# Nanobody design review: a Paenibacillus endospore appendage protein

Target, an endospore appendages core domain-containing protein from Paenibacillus: MLASGRIFQRCGEAARIYYEAPDAPASAIVRIDNDTRCTMVVRIEQQRGRELGGTVEQGQQVSFAAPSLIRVKIECPGSSGICKGFYRIQLLR

Starting nanobody: QVQLVESGGGLVQAGGSLRLSCAASGSIVSTNTMGWYRQAPGKQRELVAAIFSNGSTYYADSVKGRFTLSRDNAKNTVYLQMNSLKPEDTAVYYCNVWDRPDYWGQGTQVTVSS

Structure prediction before any mutation:
């Protein structure tokens, strides 16, 4: 099962939620594509275990394995500009 | 349960240096993502630097090359070394730990005079 969508927010704004598990947490692979100059700071909230996090730099594509995914949040620190990209969440059985 | 205490703020002239400390009451410094945020009057809180649970780091472009984040696991403390300070760095600096819920310190004031 796949969930996906556009990432679109202003650089410098607070983190936005791009995915929230509708019922129970799921095992998933989260892929983030950054099409912009602003760094994306990705936060992956899990029901069990540590929250995952990292950066996705301009033009990069980064994957996170989240055994217990609840929520994907993205913050684009920076002073100005538009933070754009794509997220893809491959739910595992 | 976890308490975070920031220290090391103060008044400094432009070009000066300060070292902020964030001491944790538990052992979460070595295992959790730790971040420094700052908030100037009338502005939104912004992420300045972070060290993620896997050990990698982030620095905002406005502070790259001037600020250095480090961790002392034996003291359960995270440091933010701030060099070449500018008036634009004036803010309340908050230490943050990613958890559920997040833990925040009370903040420490940094004032950089021109």
């Amino acid at each position: 099962m796949l969930a996906s969508g556009r990432i679109f927010q202003r650089c410098g704004e607070a983190a936005r939620i791009y995915y929230e598990a509708p019922d129970a947490p799921a095992s998933a692979i989260v892929r983030i594509d950054n099409d912009t100059r602003c760094t994306m700071v990705v936060r992956i909230e899990q029901q069990r275990g540590r929250e995952l996090g990292g950066t996705v730099e301009q033009g990069q594509q980064v994957s996170f394995a989240a055994p217990s995914l609840i929520r994907v949040k993205i913050e684009c620190p920076g002073s100005s500009g538009i933070c754009k990209g794509f997220y893809r969440i491959q739910l595992l059985r | 349960q976890v308490q975070l205490v920031e220290s090391g703020g103060g008044l400094v002239q432009a070009g000066g240096s300060l070292r902020l400390s964030c001491a944790a009451s538990g052992s979460i410094v070595s295992t959790n993502t730790m971040g420094w945020y700052r908030q100037a009057p009338g502005k939104q809180r912004e992420l300045v630097a972070a060290i993620f649970s896997n050990g990698s780091t982030y620095y905002a472009d406005s502070v790259k090359g001037r600020f250095t984040l480090s961790r002392d696991n034996a003291k359960n403390t995270v440091y933010l070394q701030m060099n070449s300070l500018k008036p634009e760095d004036t803010a309340v600096y908050y230490c943050n730990v990613w958890d559920r819920p997040d833990y925040w310190g009370q903040g420490t004031q940094v004032t950089v005079s021109s």

The site lay on target strands carrying Val41 to Glu45, Gly53 to Thr55, Arg71, Lys73 and Glu75, bordered by loop residues including Thr39, Arg50, Glu51 and Pro77. Numbering is sequential along each chain, and mutations are always in the binder. All structures and outcomes here were computed, not measured in an assay. Each candidate was compared with the baseline, the best design up to then, initially the starting nanobody.

## 1. Positions 58, 98 and 102

With asparagine in place of Tyr58, aspartate in place of Trp98 and tryptophan in place of Asp102, predicted affinity was far lower. No reliable pose emerged. Both original aromatics had rested on target Val41, and Asp102 had formed a salt bridge with target Arg43, so several losses could have contributed.

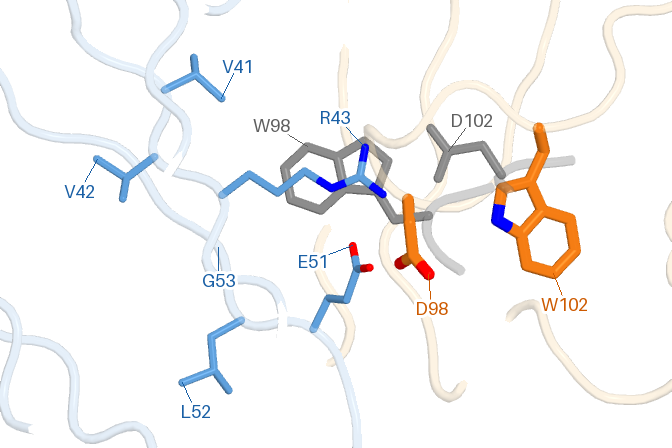
Aspartate 98 and tryptophan 102 laid onto the baseline pose near target Val41, Arg43 and Glu51, with old side chains gray, new ones orange and target residues blue. The close-ups each come from a single predicted structure, whose polar contacts are dashed; only those that persist from model to model count as bonds in the text.

## 2. Position 100

Isoleucine in place of Arg100, in CDR3, was predicted to weaken binding greatly. The arginine had hydrogen-bonded to the backbone of target Gln46, which an isoleucine side chain cannot do. That may explain the uncertain pose.

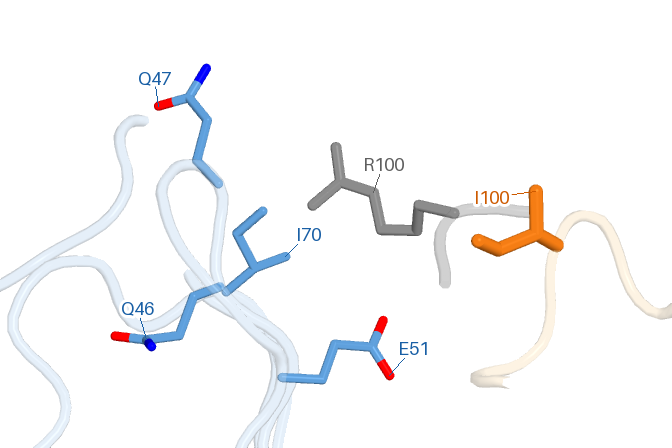
Isoleucine 100 laid onto the baseline pose near target Gln46 and Gln47.

## 3. Positions 28, 52, 54 and 101

This candidate had valine in place of Ile28, histidine in place of Phe52, aspartate in place of Asn54 and isoleucine in place of Pro101. The modelled interface improved greatly, and it became the baseline.

In CDR2, His52 gave up target Val41, stayed on Gly53 and Gly54, and hydrogen-bonded to Thr55. Binder Asp54 only grazed the target, while positions 28 and 101 made no lasting contact. The pose shifted: binder Asp99 lost its bond to target Arg43, but in CDR1, Thr31 paired backbones with target Glu51, Asn32 settled against that glutamate, and Thr33 met target Arg43. This new seating may explain the gain, though no single mutation can be credited.

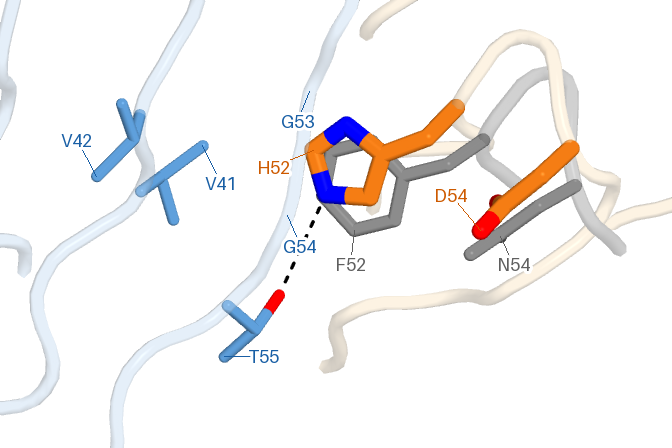
Histidine 52 and aspartate 54 beside target Val41, Gly53, Gly54 and Thr55.

## 4. Position 33

Tryptophan in place of Thr33 was predicted to be very harmful. Threonine had lain against target Arg43 and hydrogen-bonded to Glu51. No dependable pose remained, suggesting that this spot suits a small hydroxyl-bearing residue.

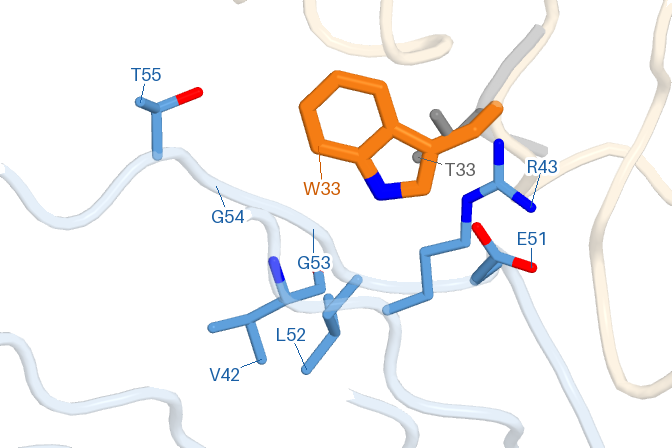
Tryptophan 33 laid onto the baseline pose near target Arg43 and Glu51.

## 5. Positions 33, 35, 53 and 58

Leucine in place of Thr33, aspartate in place of Gly35, glycine in place of Ser53 and phenylalanine in place of Tyr58 gave far lower predicted affinity. The binder could not be placed with confidence. It had lost the hydroxyls of Thr33 and Ser53, both hydrogen-bond partners of target Glu51, but the other mutations may also have mattered.

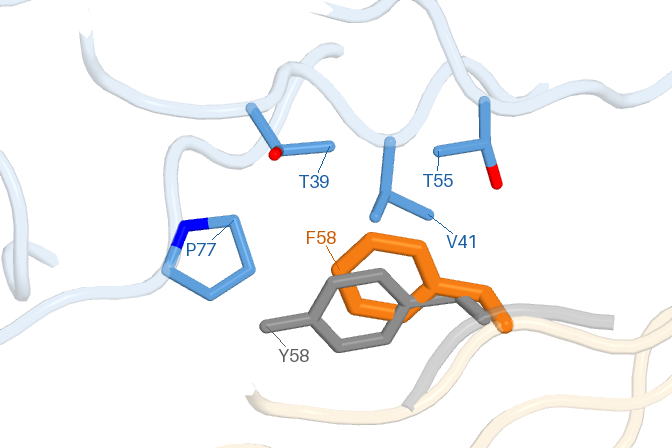
Phenylalanine 58 laid onto the baseline pose near target Thr39, Val41, Thr55 and Pro77.

## 6. Positions 32, 52 and 99

Tyrosine in place of Asn32, phenylalanine in place of His52 and arginine in place of Asp99 were together predicted to strengthen binding. All were carried forward.

Phe52 gave up the hydrogen bond but again covered target Val41 along with Gly53, Gly54 and Thr55. Glycines leave the backbone exposed, which suits a flat ring. Binder Tyr32 lay against target Glu51 as asparagine had, and Arg99 had no steady partner. Broader nonpolar packing is a plausible, untested explanation.

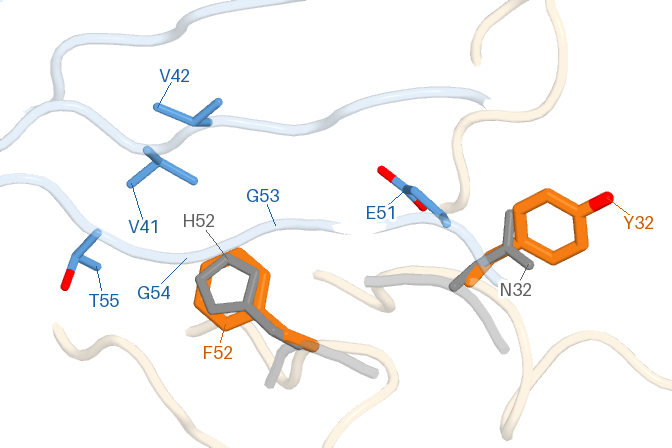
Phenylalanine 52 and tyrosine 32 with target Val41, Glu51 and Gly53 to Thr55.

## 7. Positions 52, 58 and 100

With leucine in place of Phe52, phenylalanine in place of Tyr58 and lysine in place of Arg100, the modelled interface deteriorated sharply. The pose was unresolved. Leucine may cover the target's glycines less well than a ring, and lysine kept the positive charge that had sat near target Arg71. The effects could not be separated.

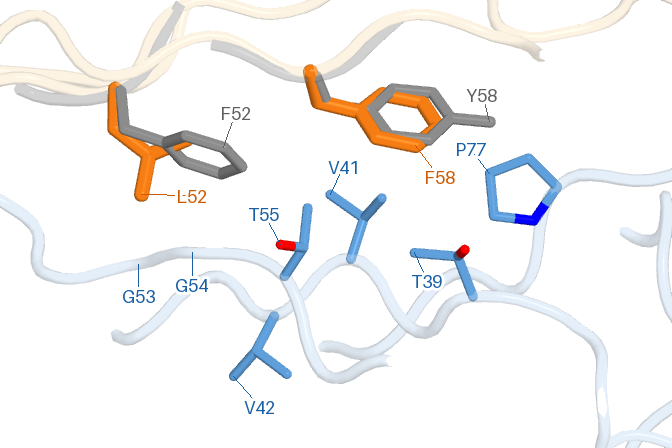
Phenylalanine 58 and leucine 52 laid onto the baseline pose near target Val41, Gly53, Gly54 and Pro77.

## 8. Positions 32, 99 and 101

Asparagine in place of Tyr32, aspartate in place of Arg99 and proline in place of Ile101, all starting residues, were predicted to weaken binding severely. Position 32 left target Glu51, and binder Thr31 and Thr33 lost their backbone bonds to it. Binder Asp102 regained its salt bridge with target Arg43, as in the starting pose. Positions 99 and 101 made little or no contact, but may help set how the loops sit.

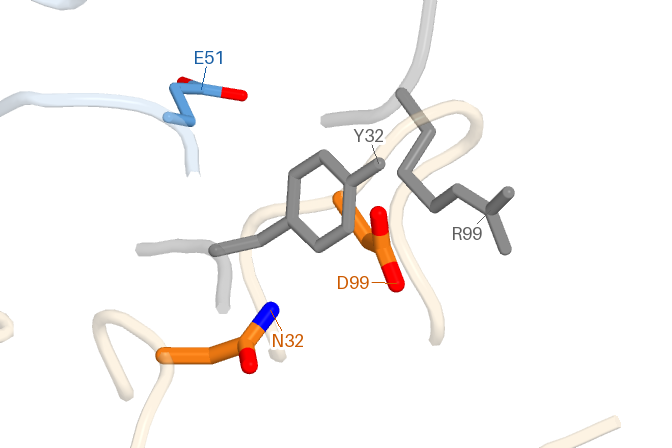
Aspartate 99 and asparagine 32, with target Glu51.

## 9. Position 53

Predicted affinity was much lower with leucine in place of Ser53. Leucine still touched target Arg50 and also lay against Glu51, but could not reproduce serine's hydrogen bond to the Glu51 backbone. Binder Trp98 also lost contact with target Glu45. Nonpolar bulk seemed a poor substitute for the hydroxyl.

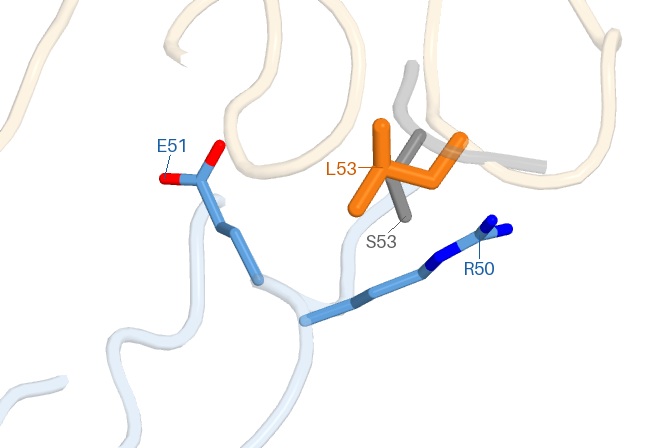
Leucine 53 beside target Arg50 and Glu51.

## 10. Positions 31, 33 and 53

Valine in place of Thr31, valine in place of Thr33 and arginine in place of Ser53 were predicted to be strongly harmful. No convincing pose was found. All the original residues had bonded to target Glu51. Valine mimics threonine's shape without its hydroxyl, and the new arginine may have been repelled by target Arg50.

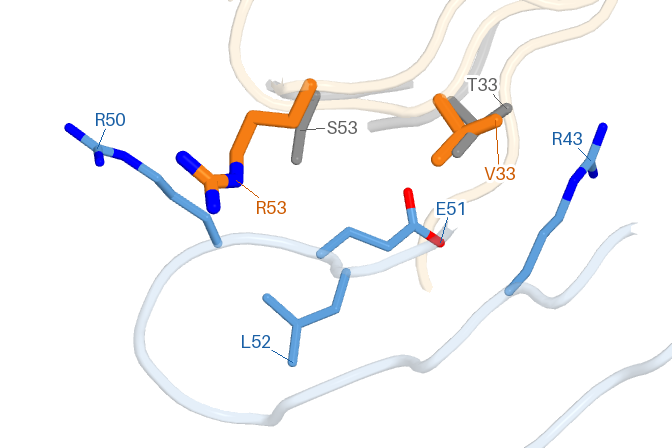
Valine 33 and arginine 53 near target Arg43, Arg50 and Glu51.

## 11. Positions 53, 58, 98 and 100

This candidate carried arginine in place of Ser53, phenylalanine in place of Tyr58, threonine in place of Trp98 and threonine in place of Arg100. Its modelled interface deteriorated badly, leaving no trustworthy pose. Trp98 had spanned target Arg43, Glu45, Arg71 and Lys73, a surface probably too wide for threonine. Removing the like charge near target Arg71 did not rescue the combination.

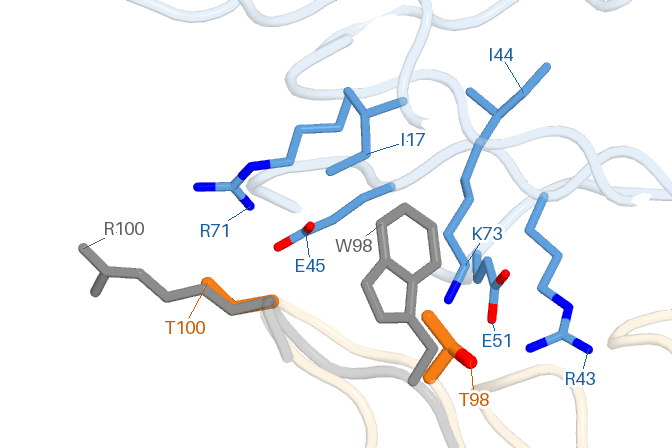
Threonines 98 and 100 laid onto the baseline pose near target Arg43, Glu45, Arg71 and Lys73.

## 12. Positions 30, 32 and 52

Glycine in place of Ser30, threonine in place of Tyr32 and tyrosine in place of Phe52 were predicted to weaken binding greatly. The pose was uncertain. Ser30 had only brushed target Arg50, so a smaller residue against target Glu51 or an added hydroxyl near Val41 could be responsible, though neither was isolated.

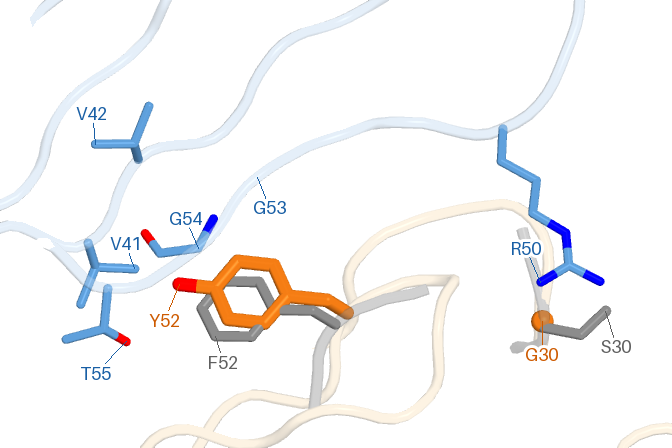
Tyrosine 52 and glycine 30 near target Val41, Arg50 and Gly53 to Thr55.

## 13. Positions 32, 58, 98 and 102

With arginine in place of Tyr32, phenylalanine in place of Tyr58, aspartate in place of Trp98 and tryptophan in place of Asp102, predicted affinity fell steeply. Arg32 and Phe58 kept their predecessors' packing. Asp98 took over the salt bridge to target Lys73 from position 102, but lost the tryptophan's broad coverage and approached the like-charged target Glu51. Binder Trp102 found no partner, and Asn96 lost its bond to target Arg43. The relocated salt bridge apparently did not offset these losses.

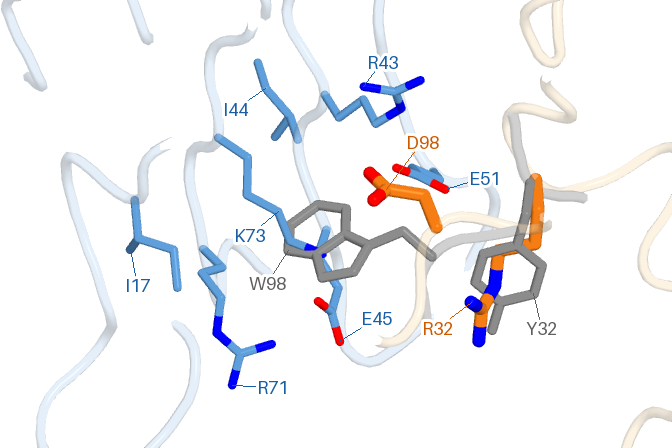
Aspartate 98 and arginine 32 near target Arg43, Glu45, Glu51 and Lys73.

## 14. Position 34

Valine in place of Met34, in CDR1, was predicted to be helpful and joined the baseline. Neither residue contacted the target steadily. The backbone hydrogen bond of neighbouring Thr33 switched from target Glu51 to Arg43, while binder Tyr37 lost its bond to that arginine. Position 34 usually faces a nanobody's core, so the benefit was probably indirect.

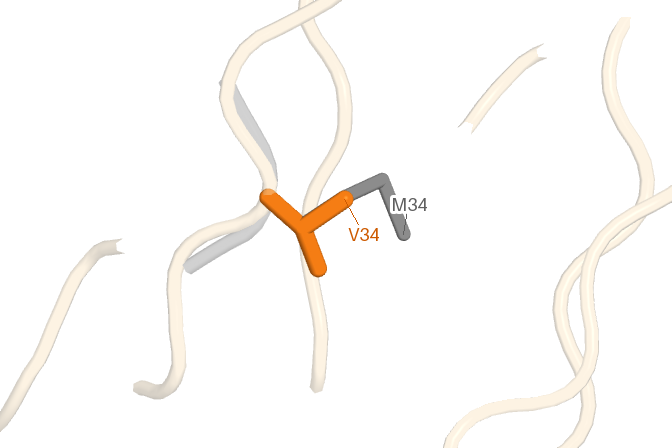
Valine in place of Met34, with no target residue close enough to draw.

## 15. Positions 32, 33, 97 and 98

The modelled interface deteriorated heavily with leucine in place of Tyr32, leucine in place of Thr33, glutamine in place of Val97 and phenylalanine in place of Trp98. No reliable pose formed. Tyr32 and Val97 had made only marginal contact, so losing the hydroxyl aimed at target Glu51 and shrinking the ring over target Arg43 seem likelier causes.

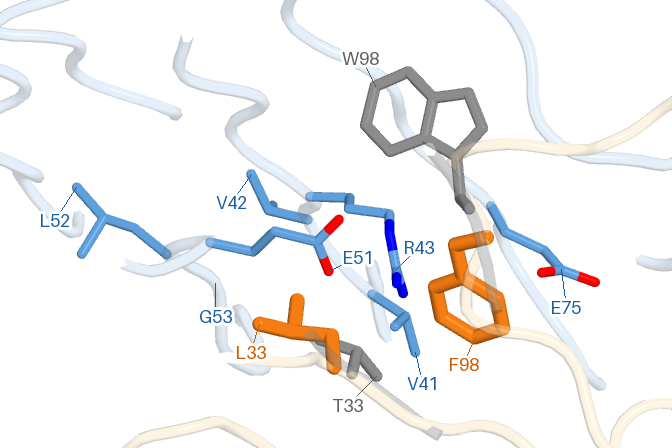
Phenylalanine 98 and leucine 33 near target Val41, Arg43, Glu51 and Glu75.

## 16. Positions 30, 31, 54 and 96

Asparagine in place of Ser30, histidine in place of Thr31, glycine in place of Asp54 and glutamine in place of Asn96 gave much lower predicted affinity. Asn30 and His31 added contacts with target Arg50, Gly54 lost a faint one, and Gln96 kept the hydrogen bond to target Arg43. Binder Thr33's backbone bond returned from target Arg43 to Glu51. These changes do not readily explain so large a drop.

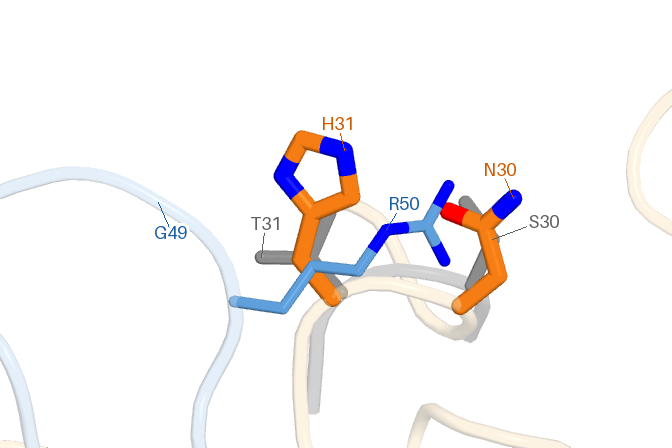
Histidine 31 and asparagine 30 beside target Gly49 and Arg50.

## 17. Position 98

Tyrosine in place of Trp98 was predicted to be highly harmful. The smaller ring kept target Lys73 but lost Arg43, Glu45 and Arg71, and binder Thr33 lost its backbone bond to Arg43. Tryptophan's wider face probably lets it lie across these long charged side chains.

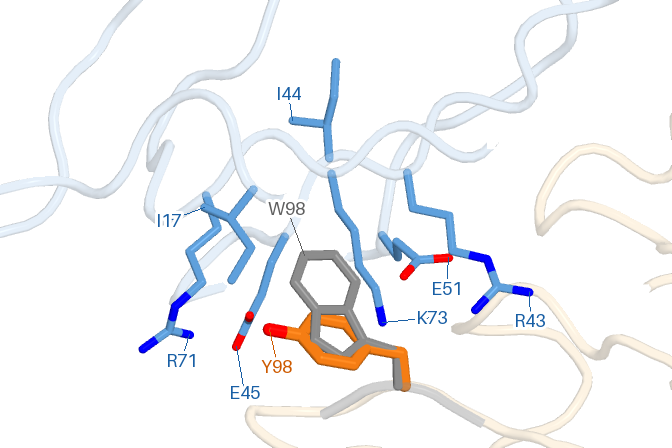
Tyrosine 98 among target Arg43, Glu45, Arg71 and Lys73.

## 18. Position 58

Asparagine in place of Tyr58, in CDR2, was predicted to weaken binding drastically. Tyrosine had covered target Thr39, Val41, Thr55 and Pro77, and no credible pose remained without it. A short polar side chain probably cannot cover this uncharged patch.

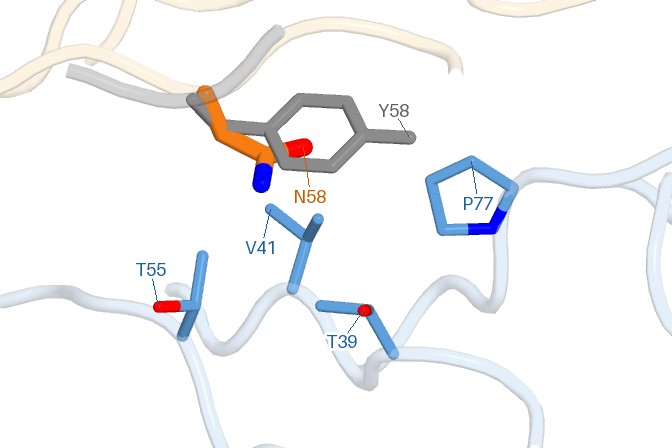
Asparagine 58 laid onto the baseline pose near target Thr39, Val41, Thr55 and Pro77.

## Final design and guidance

Candidate 14 was the best overall, with a confidently modelled interface and far higher predicted affinity than the start. It retained Val28, Tyr32, Val34, Asp54, Arg99 and Ile101.

Final sequence: QVQLVESGGGLVQAGGSLRLSCAASGSVVSTYTVGWYRQAPGKQRELVAAIFSDGSTYYADSVKGRFTLSRDNAKNTVYLQMNSLKPEDTAVYYCNVWRRIDYWGQGTQVTVSS

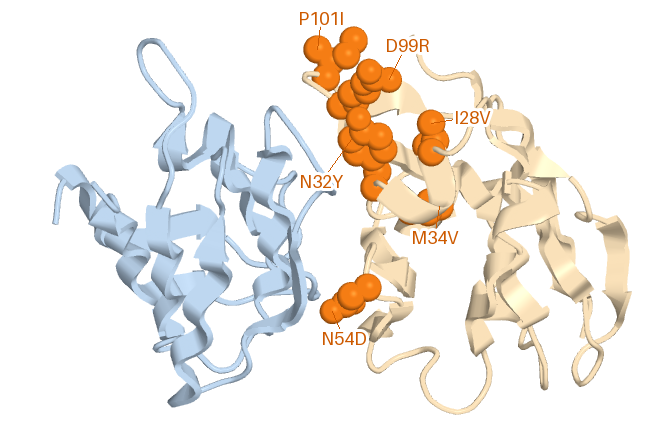
The final complex, with the target pale blue, the binder pale orange and side chains that differ from the start as orange spheres.

The predictions favor aromatic cover around target Val41: binder Phe52 over the target's glycines and Tyr58 toward Pro77, supported by framework Leu47. On the charged surface they favor binder Trp98 across target Arg43, Glu45, Arg71 and Lys73. Around it, binder Asn96 bonded to target Arg43, Tyr37 to Glu75 and Asp102 to Lys73, though none was tested alone.

At target Glu51, the predictions favor small hydroxyl side chains at binder positions 33 and 53, alongside backbone pairing from Thr31. They argue against bulky or nonpolar replacements at 33 and 53, a smaller residue at 98 and a short polar one at 58. Every candidate replacing Arg100 also fared poorly, despite its eventual proximity to target Arg71. The retained mutations made little direct contact, suggesting that this target rewards keeping those anchors while tuning the residues that position them.